# Replacements in a minibinder against a universal stress protein

The target is a universal stress protein from Pseudomonadota.

Target sequence: MAFRKILITVDDDPLAAHAAEVGIALARSLNADVALIHAIDPSLIYSPEAGSVADDIAQHAQQEGARVVADFRARLPAGTSVLQFVRQGRPGQEIVKAAREWPADLIVIGSHGRRGLSRAVLGSVAEEVMRHSPCPVLVVRRA

Starting binder sequence: EELEPINIARMALEEYAAFSEDDRELVRAIVEVFFELYRRSNFELYLKLGGKLYLYPPPDEDEEFSEEAFERYYERVR

Every structure and binding effect described here was predicted by computation rather than measured.

## Round 1: Leu3Phe, Leu37Val and Lys48Ala

For binding the target, Leu3Phe, Leu37Val and Lys48Ala were together predicted to be detrimental. In the binder's first strand, Ala48 kept the backbone hydrogen bond to target Val137 but lost lysine's bond to the backbone of target Met130. The shorter helical Val37 no longer packed against target Val22. Although the new loop phenylalanine reached Met130, binder Leu53 let go of it. The starting design was retained.

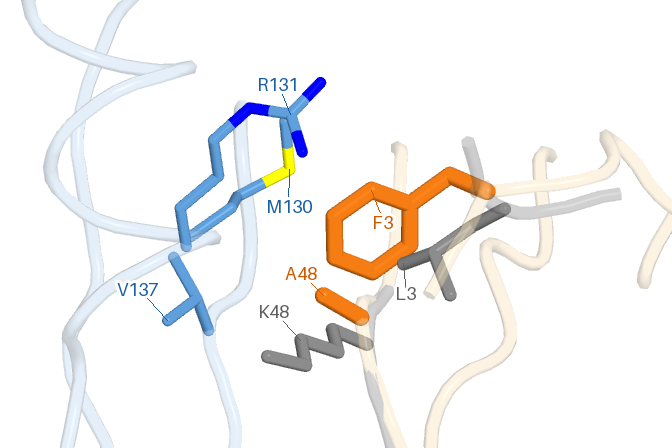
Lys48Ala and Leu3Phe near target Met130, Arg131 and Val137, with old side chains gray, new ones orange and target residues blue. In every panel, a dashed line is a polar contact in that particular model; only those that persist from model to model count as bonds in the text.

## Round 2: Glu32Phe, Tyr46Trp and Pro57Leu

Relative to the best design so far, Glu32Phe, Tyr46Trp and Pro57Leu gave far worse predicted binding. No reliable complex emerged. Of the residues replaced, only Tyr46 had been firmly engaged, lying against target Leu122 and Arg141. Tryptophan may have been too bulky there, though the other changes could have contributed.

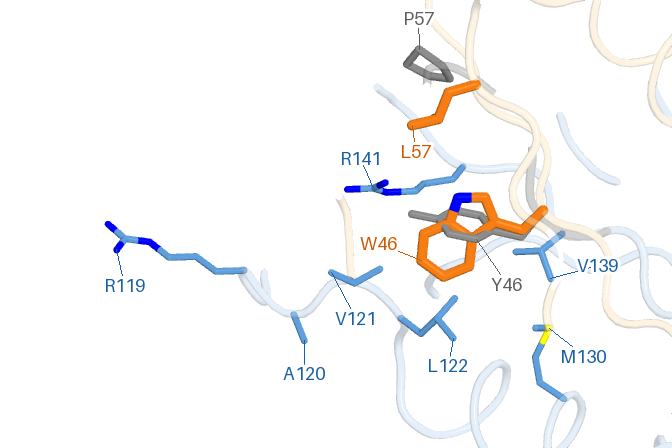
Tyr46Trp and Pro57Leu, with target Leu122, Val139 and Arg141.

## Round 3: Tyr38Ser, Phe43Tyr and Tyr46Glu

Predicted binding after Tyr38Ser, Phe43Tyr and Tyr46Glu was stronger. At the start of the binder's first strand, Phe43 had packed only against target His18. Tyrosine also reached target Leu15, Val140 and Arg142, and hydrogen-bonded to that arginine, plausibly through its added hydroxyl.

Glu46 gave up target Leu122, kept the backbone bond to target Val139 and formed a salt bridge with target Arg141, while binder Glu44 lost its own. Loop position 38 made no lasting contact before or after. The credit could not be divided, and all three replacements were carried forward.

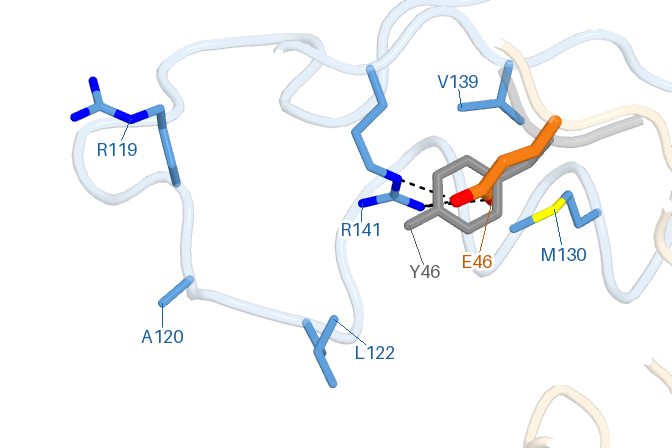
Tyr46Glu beside target Leu122, Val139 and Arg141.

## Round 4: Leu3Phe and Lys48Ala

With Leu3Phe and Lys48Ala in the binder, its predicted affinity fell sharply. Neither residue at position 3 steadily touched the target. Ala48 remained bonded to target Val137 but lost both the packing and the hydrogen bond at target Met130. Lysine offers a long hydrocarbon stem and an amino tip, and their removal was the likelier cause.

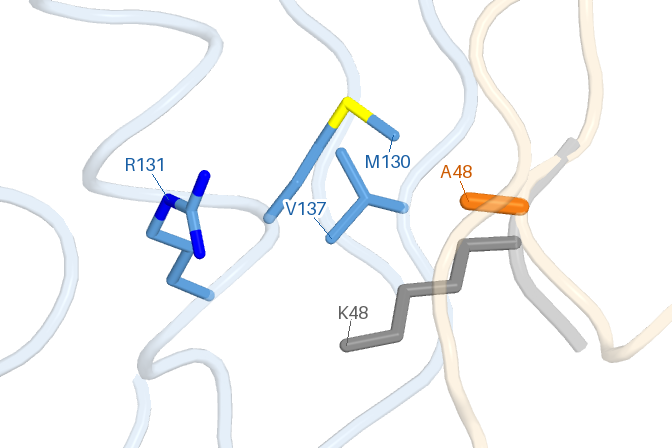
Lys48Ala beside target Met130, Arg131 and Val137.

## Round 5: Val33Ala, Leu37Val and Lys48Ala

Carrying Val33Ala, Leu37Val and Lys48Ala, the design was predicted to be a much weaker binder than the best so far. Its position on the target became uncertain. In the binder's second helix, Val33 had rested on target Ala25 and Leu26, and Leu37 on target Glu21 and Val22. Shortening both, along with Lys48, probably removed too much contact surface.

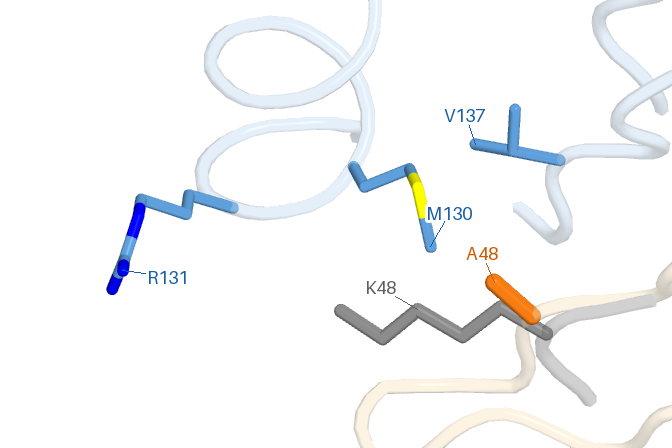
Lys48Ala with target Met130, Arg131 and Val137.

## Round 6: Leu37Val and Lys48Ala

As far as predicted binding went, Leu37Val with Lys48Ala was strongly detrimental. Val37 only grazed the target helix around Glu21 and Val22, where leucine had packed. Ala48 still lay against target Met130 but could not hydrogen-bond to it. Either loss might have mattered.

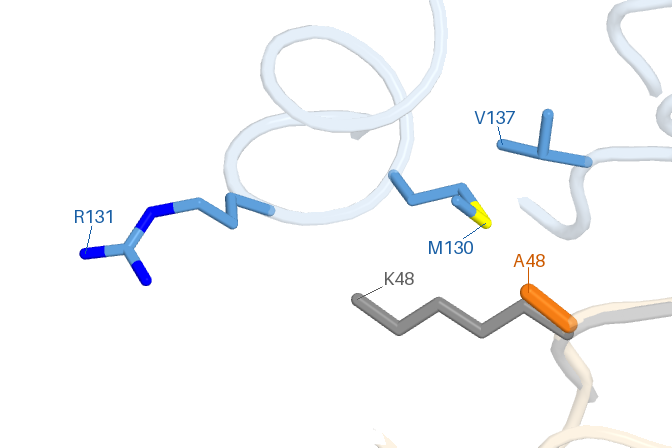
Lys48Ala near target Met130, Arg131 and Val137.

## Round 7: Glu2Pro, Val27Ile and Val33Ala

Compared with the best design so far, the Glu2Pro, Val27Ile and Val33Ala variant was predicted to bind far worse. It found no dependable placement. Proline removed the charge behind binder Glu2's salt bridge with target Arg131, and alanine trimmed the side chain covering target Ala25 and Leu26. Binder Val27 had made no steady contact, so the other two were the more obvious suspects.

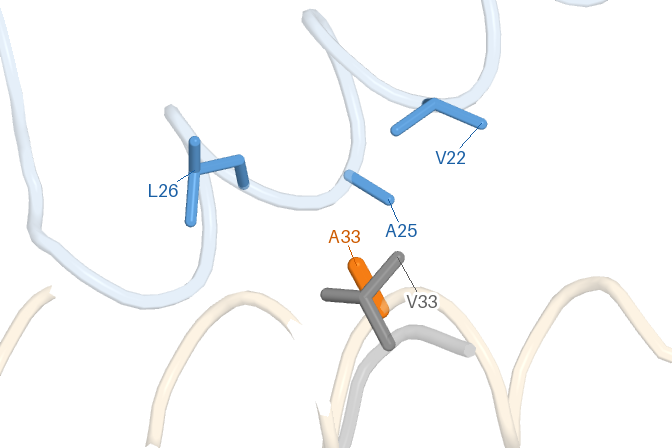
Val33Ala facing target Val22, Ala25 and Leu26.

## Round 8: Phe34His and Leu37Val

After Phe34His and Leu37Val, modelled binding was stronger. Val37 kept leucine's contacts with target Glu21 and Val22 and added target His18. Binder Ser38 gained a hydrogen bond to that histidine, and binder Glu44 packed against target Arg141.

Helical position 34 had no steady target contact as either residue. Since valine had fitted loosely in rounds 1 and 6, His34 may have helped the helix settle, although those variants also lacked Lys48. Both replacements were kept.

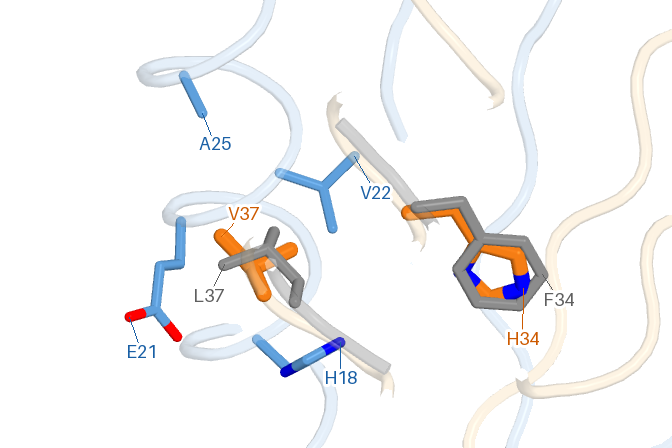
Leu37Val and Phe34His, with target His18, Glu21, Val22 and Ala25.

## Round 9: Asp22Pro, Asp23Pro and Ser41Asn

When the binder carried Asp22Pro, Asp23Pro and Ser41Asn, its computed affinity fell. Pro22 lost aspartate's contact with target Ala2, while Pro23 moved against target Phe3. Loop residue Asn41, like the serine, only skimmed the target. This exchange did not clearly explain the decline, though consecutive prolines may have strained the start of the binder's second helix.

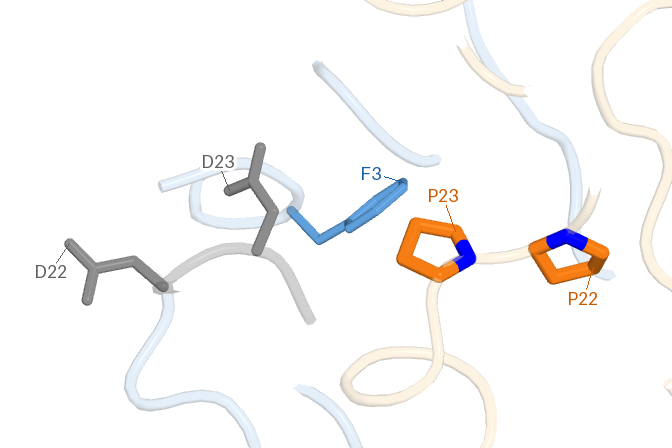
Asp22Pro and Asp23Pro near target Phe3, with the old binder laid onto the new pose.

## Round 10: Ile6Asp, Leu45Trp and Leu47Met

Bearing Ile6Asp, Leu45Trp and Leu47Met, the design was expected to be a far weaker binder than the best so far. Trp45 kept leucine's contacts with target Val22 and Val140 and extended to target Leu138, which Met47 now scarcely reached. Asp6 lost isoleucine's faint contact with target Met130. The binder shifted, pulling its Val37 off target Glu21 and Val22 and breaking its Ser38 bond to target His18. The large indole may have wedged the surfaces apart.

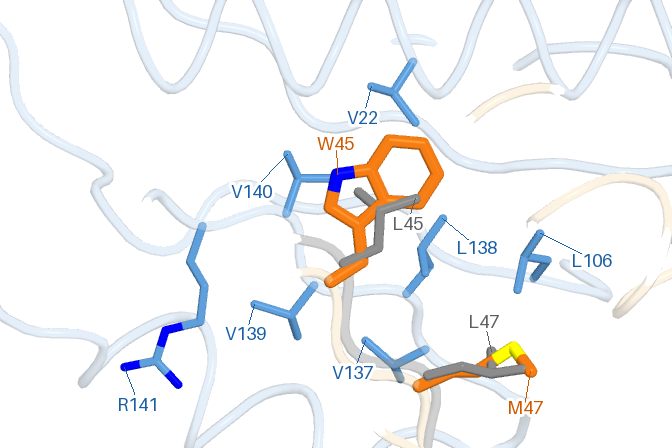
Leu45Trp and Leu47Met beside target Val22, Leu138 and Val140.

## Round 11: Glu25Asp, Leu26Pro and Leu47Ile

In terms of binding, Glu25Asp, Leu26Pro and Leu47Ile were predicted to be very harmful. The complex could not be modelled with confidence. Binder Glu25, Leu26 and Leu47 had packed against target Leu30, Phe3 and Leu138, respectively. Aspartate has less reach, isoleucine branches differently and proline interrupts a helix's hydrogen bonding, so any of them could have spoiled the fit.

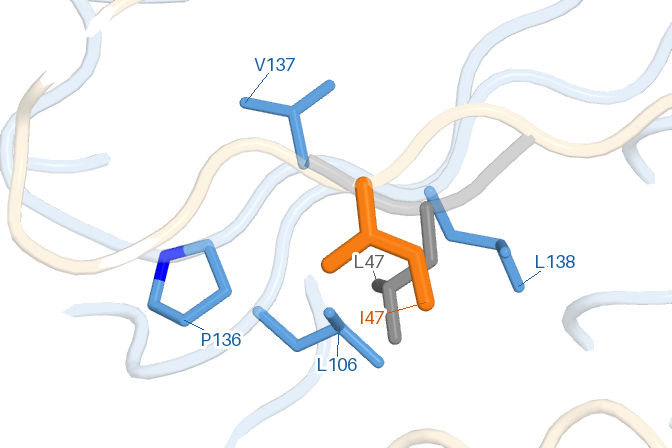
Leu47Ile among target Leu106, Pro136, Val137 and Leu138.

## Round 12: Glu25Met, Leu26Ile and Glu46Met

Against the best design so far, Glu25Met, Leu26Ile and Glu46Met gave much poorer predicted binding. No convincing arrangement was found. The first two altered the helical side chains touching target Leu30 and Phe3, though both new residues were nonpolar. Met46 lacked the charge to pair with target Arg141, perhaps the more serious change.

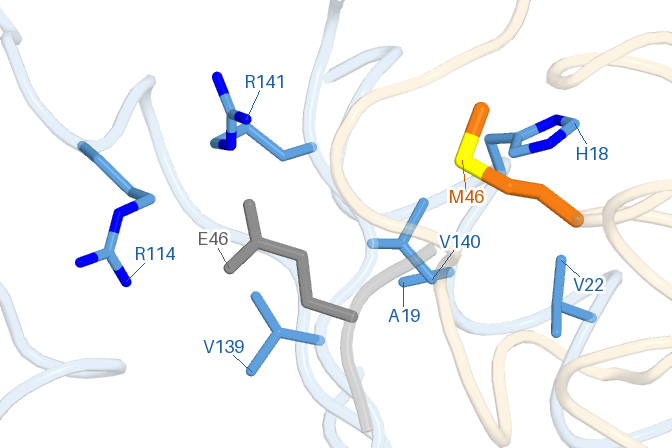
Glu46Met near target Val139, Val140 and Arg141, with the variant laid onto the earlier pose.

## Round 13: Val33Ile, Glu36Ile and Glu46Gln

Computed binding after Val33Ile, Glu36Ile and Glu46Gln was far weaker. The binder's placement was unresolved. Isoleucine added bulk where Val33 had nestled against target Val22, Ala25 and Leu26, whereas binder Glu36 had only brushed Ala25. Glutamine resembles glutamate in shape but cannot form a salt bridge with target Arg141. Crowding, lost charge or both could have been responsible.

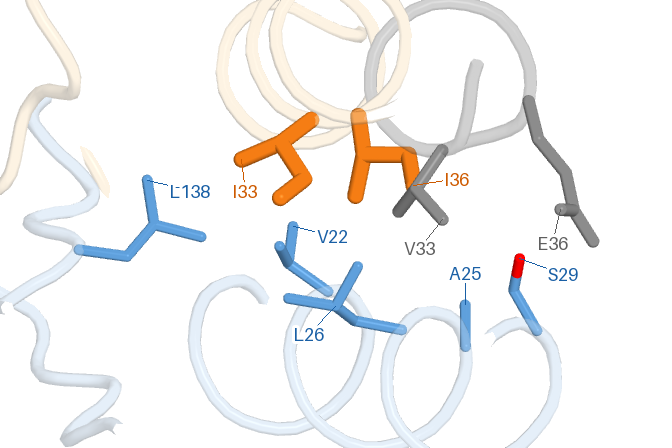
Val33Ile and Glu36Ile near target Val22, Ala25 and Leu26, with the variant laid onto the earlier pose.

## Round 14: Phe19Leu and Val77Asp

With Phe19Leu and Val77Asp, the binder's predicted affinity held about steady. Both positions lay in loops and made no persistent target contact before or after, which probably explained the tolerance. Neither replacement was adopted.

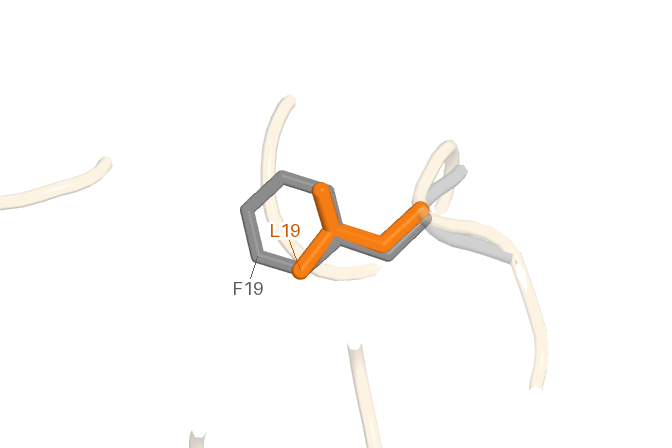
Phe19Leu, with no target residue close enough to be drawn.

## Round 15: Arg40Gly and Lys48Ala

Carrying Arg40Gly and Lys48Ala, the design was modelled as a much weaker binder than the best so far. No trustworthy complex formed. Binder Arg40 had bridged to target Glu21 at the start but no longer made a steady contact. Losing lysine's hold on target Met130 was again a plausible cause, although glycine might also have loosened the loop leading into the strand.

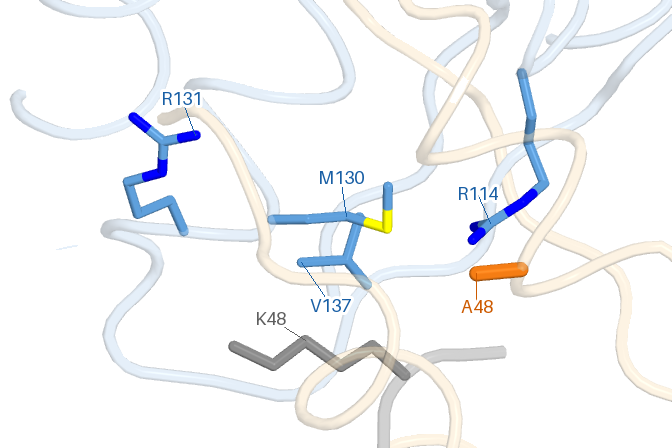
Lys48Ala near target Met130, Arg131 and Val137, with the variant laid onto the earlier pose.

## Round 16: Leu26Arg, Ser41Val and Glu46Lys

For target binding, Leu26Arg, Ser41Val and Glu46Lys were computed to be severely detrimental. The model gave no clear docking position. Arginine put a charge where leucine had met target Phe3, and lysine put a positive charge where glutamate had paired with target Arg141. Both seemed likelier causes than replacing binder Ser41, which had hardly touched target His18.

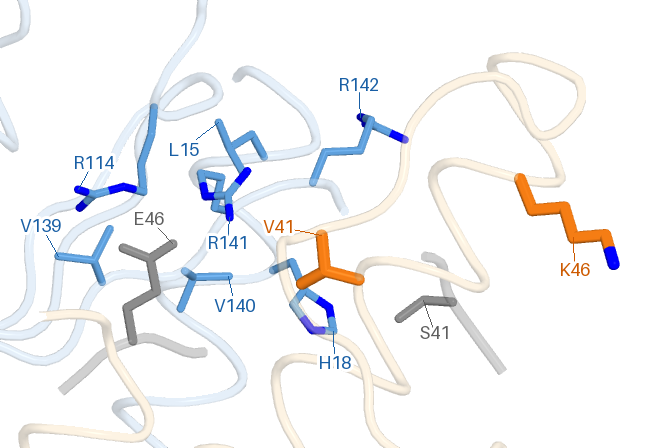
Glu46Lys and Ser41Val near target His18 and Arg141, with the variant laid onto the earlier pose.

## Round 17: Leu3Phe and Glu32Gln

Relative to the best design so far, Leu3Phe with Glu32Gln was predicted to bind about the same. Only leucine's marginal contact with target Arg131 disappeared, and helical position 32 stayed unengaged. The pair was not kept, but its tolerance pointed further toward Lys48Ala as the problem in round 4.

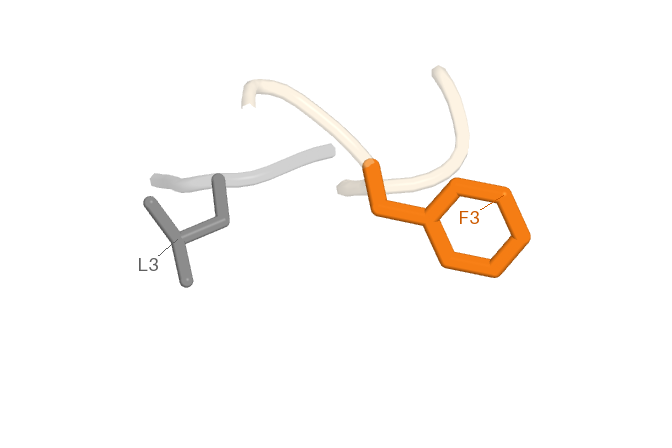
Leu3Phe, with the old binder laid onto the new pose and no target residue near enough to draw.

## Round 18: Ser38Tyr, Tyr43Phe and Glu46Tyr

Predicted binding after Ser38Tyr, Tyr43Phe and Glu46Tyr was much weaker. These reversed round 3. Tyr38 lost the hydrogen bond to target His18. Phe43 still lay along target Val140 to Arg142 but lost the Arg142 hydrogen bond and its contacts with target Leu15 and His18. Tyr46 packed against target Arg141 without a salt bridge, and binder Val37 came away from the target helix. The result supported the three polar residues as a group, without separating them.

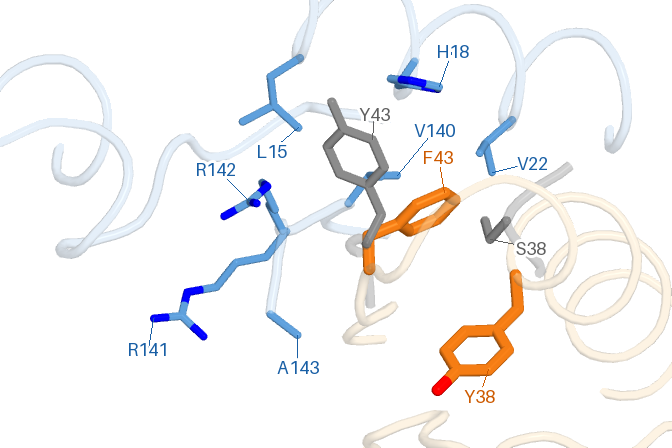
Tyr43Phe and Ser38Tyr, with target Leu15, His18, Val140 and Arg142.

## Round 19: Ala29Leu and Asn42Met

Once the binder carried Ala29Leu and Asn42Met, its expected affinity dropped steeply. Helical Ala29 had packed against target Leu30, yet the larger leucine made only glancing contact. Loop residue Met42 lost asparagine's backbone bond to target Ala143. The binder shifted, and its Val37 and Glu44 stopped packing against target Val22 and Arg141, respectively. Leucine may have been too large for a close helix contact, though it was not tried alone.

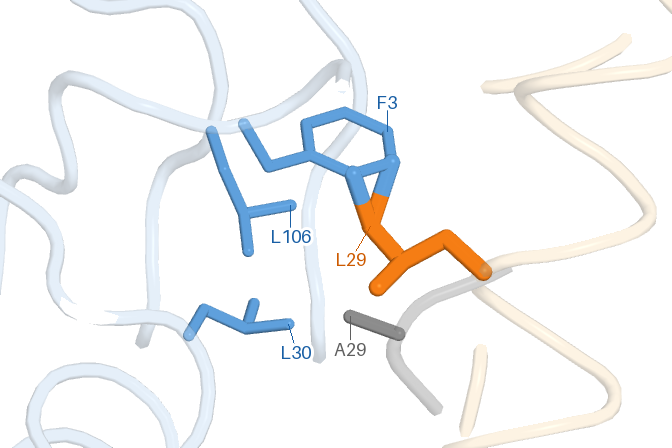
Ala29Leu near target Phe3, Leu30 and Leu106, with the old binder laid onto the new pose.

## The final design

The best design came from round 8 and carried Phe34His, Leu37Val, Tyr38Ser, Phe43Tyr and Tyr46Glu. It was predicted to bind far better than the starting design, with a confidently modelled interface.

Final binder sequence: EELEPINIARMALEEYAAFSEDDRELVRAIVEVHFEVSRRSNYELELKLGGKLYLYPPPDEDEEFSEEAFERYYERVR

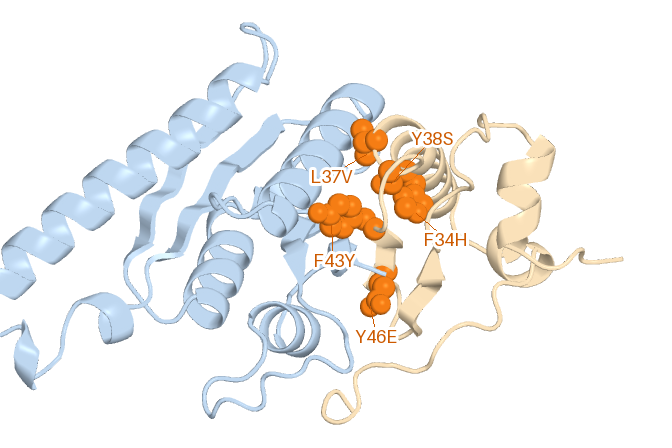
The final complex, with the target pale blue, the binder pale orange and side chains that differ from the start as orange spheres.

## What this target wants from a binder

The predictions favored a strand paired with the target's own, with backbone bonds from binder positions 42, 44, 46 and 48 to target Ala143, Arg141, Val139 and Val137. Along it, they favored tyrosine at 43 for packing and hydrogen bonding to target Arg142, an acid at 46 for target Arg141, and lysine at 48 for target Met130. Leucines at 45, 47 and 49 covered target Val140, Leu138 and Pro136.

On the adjoining helix, they favored modest nonpolar side chains: binder Leu26 against target Phe3, Ala29 against target Leu30, Ile30 against target Leu26 and Leu138, and Val33 and Val37 against the target helix from His18 to Leu26. Val37 was favored in company with binder His34 and Lys48, where binder Ser38 also bonded to target His18.

Variants predicted to bind worse included those that shortened Lys48, removed or reversed the charge at 46, enlarged positions 29 or 45, resized 33, or put proline in the second helix. Because replacements always came in groups, these preferences remain inferences about the individual positions.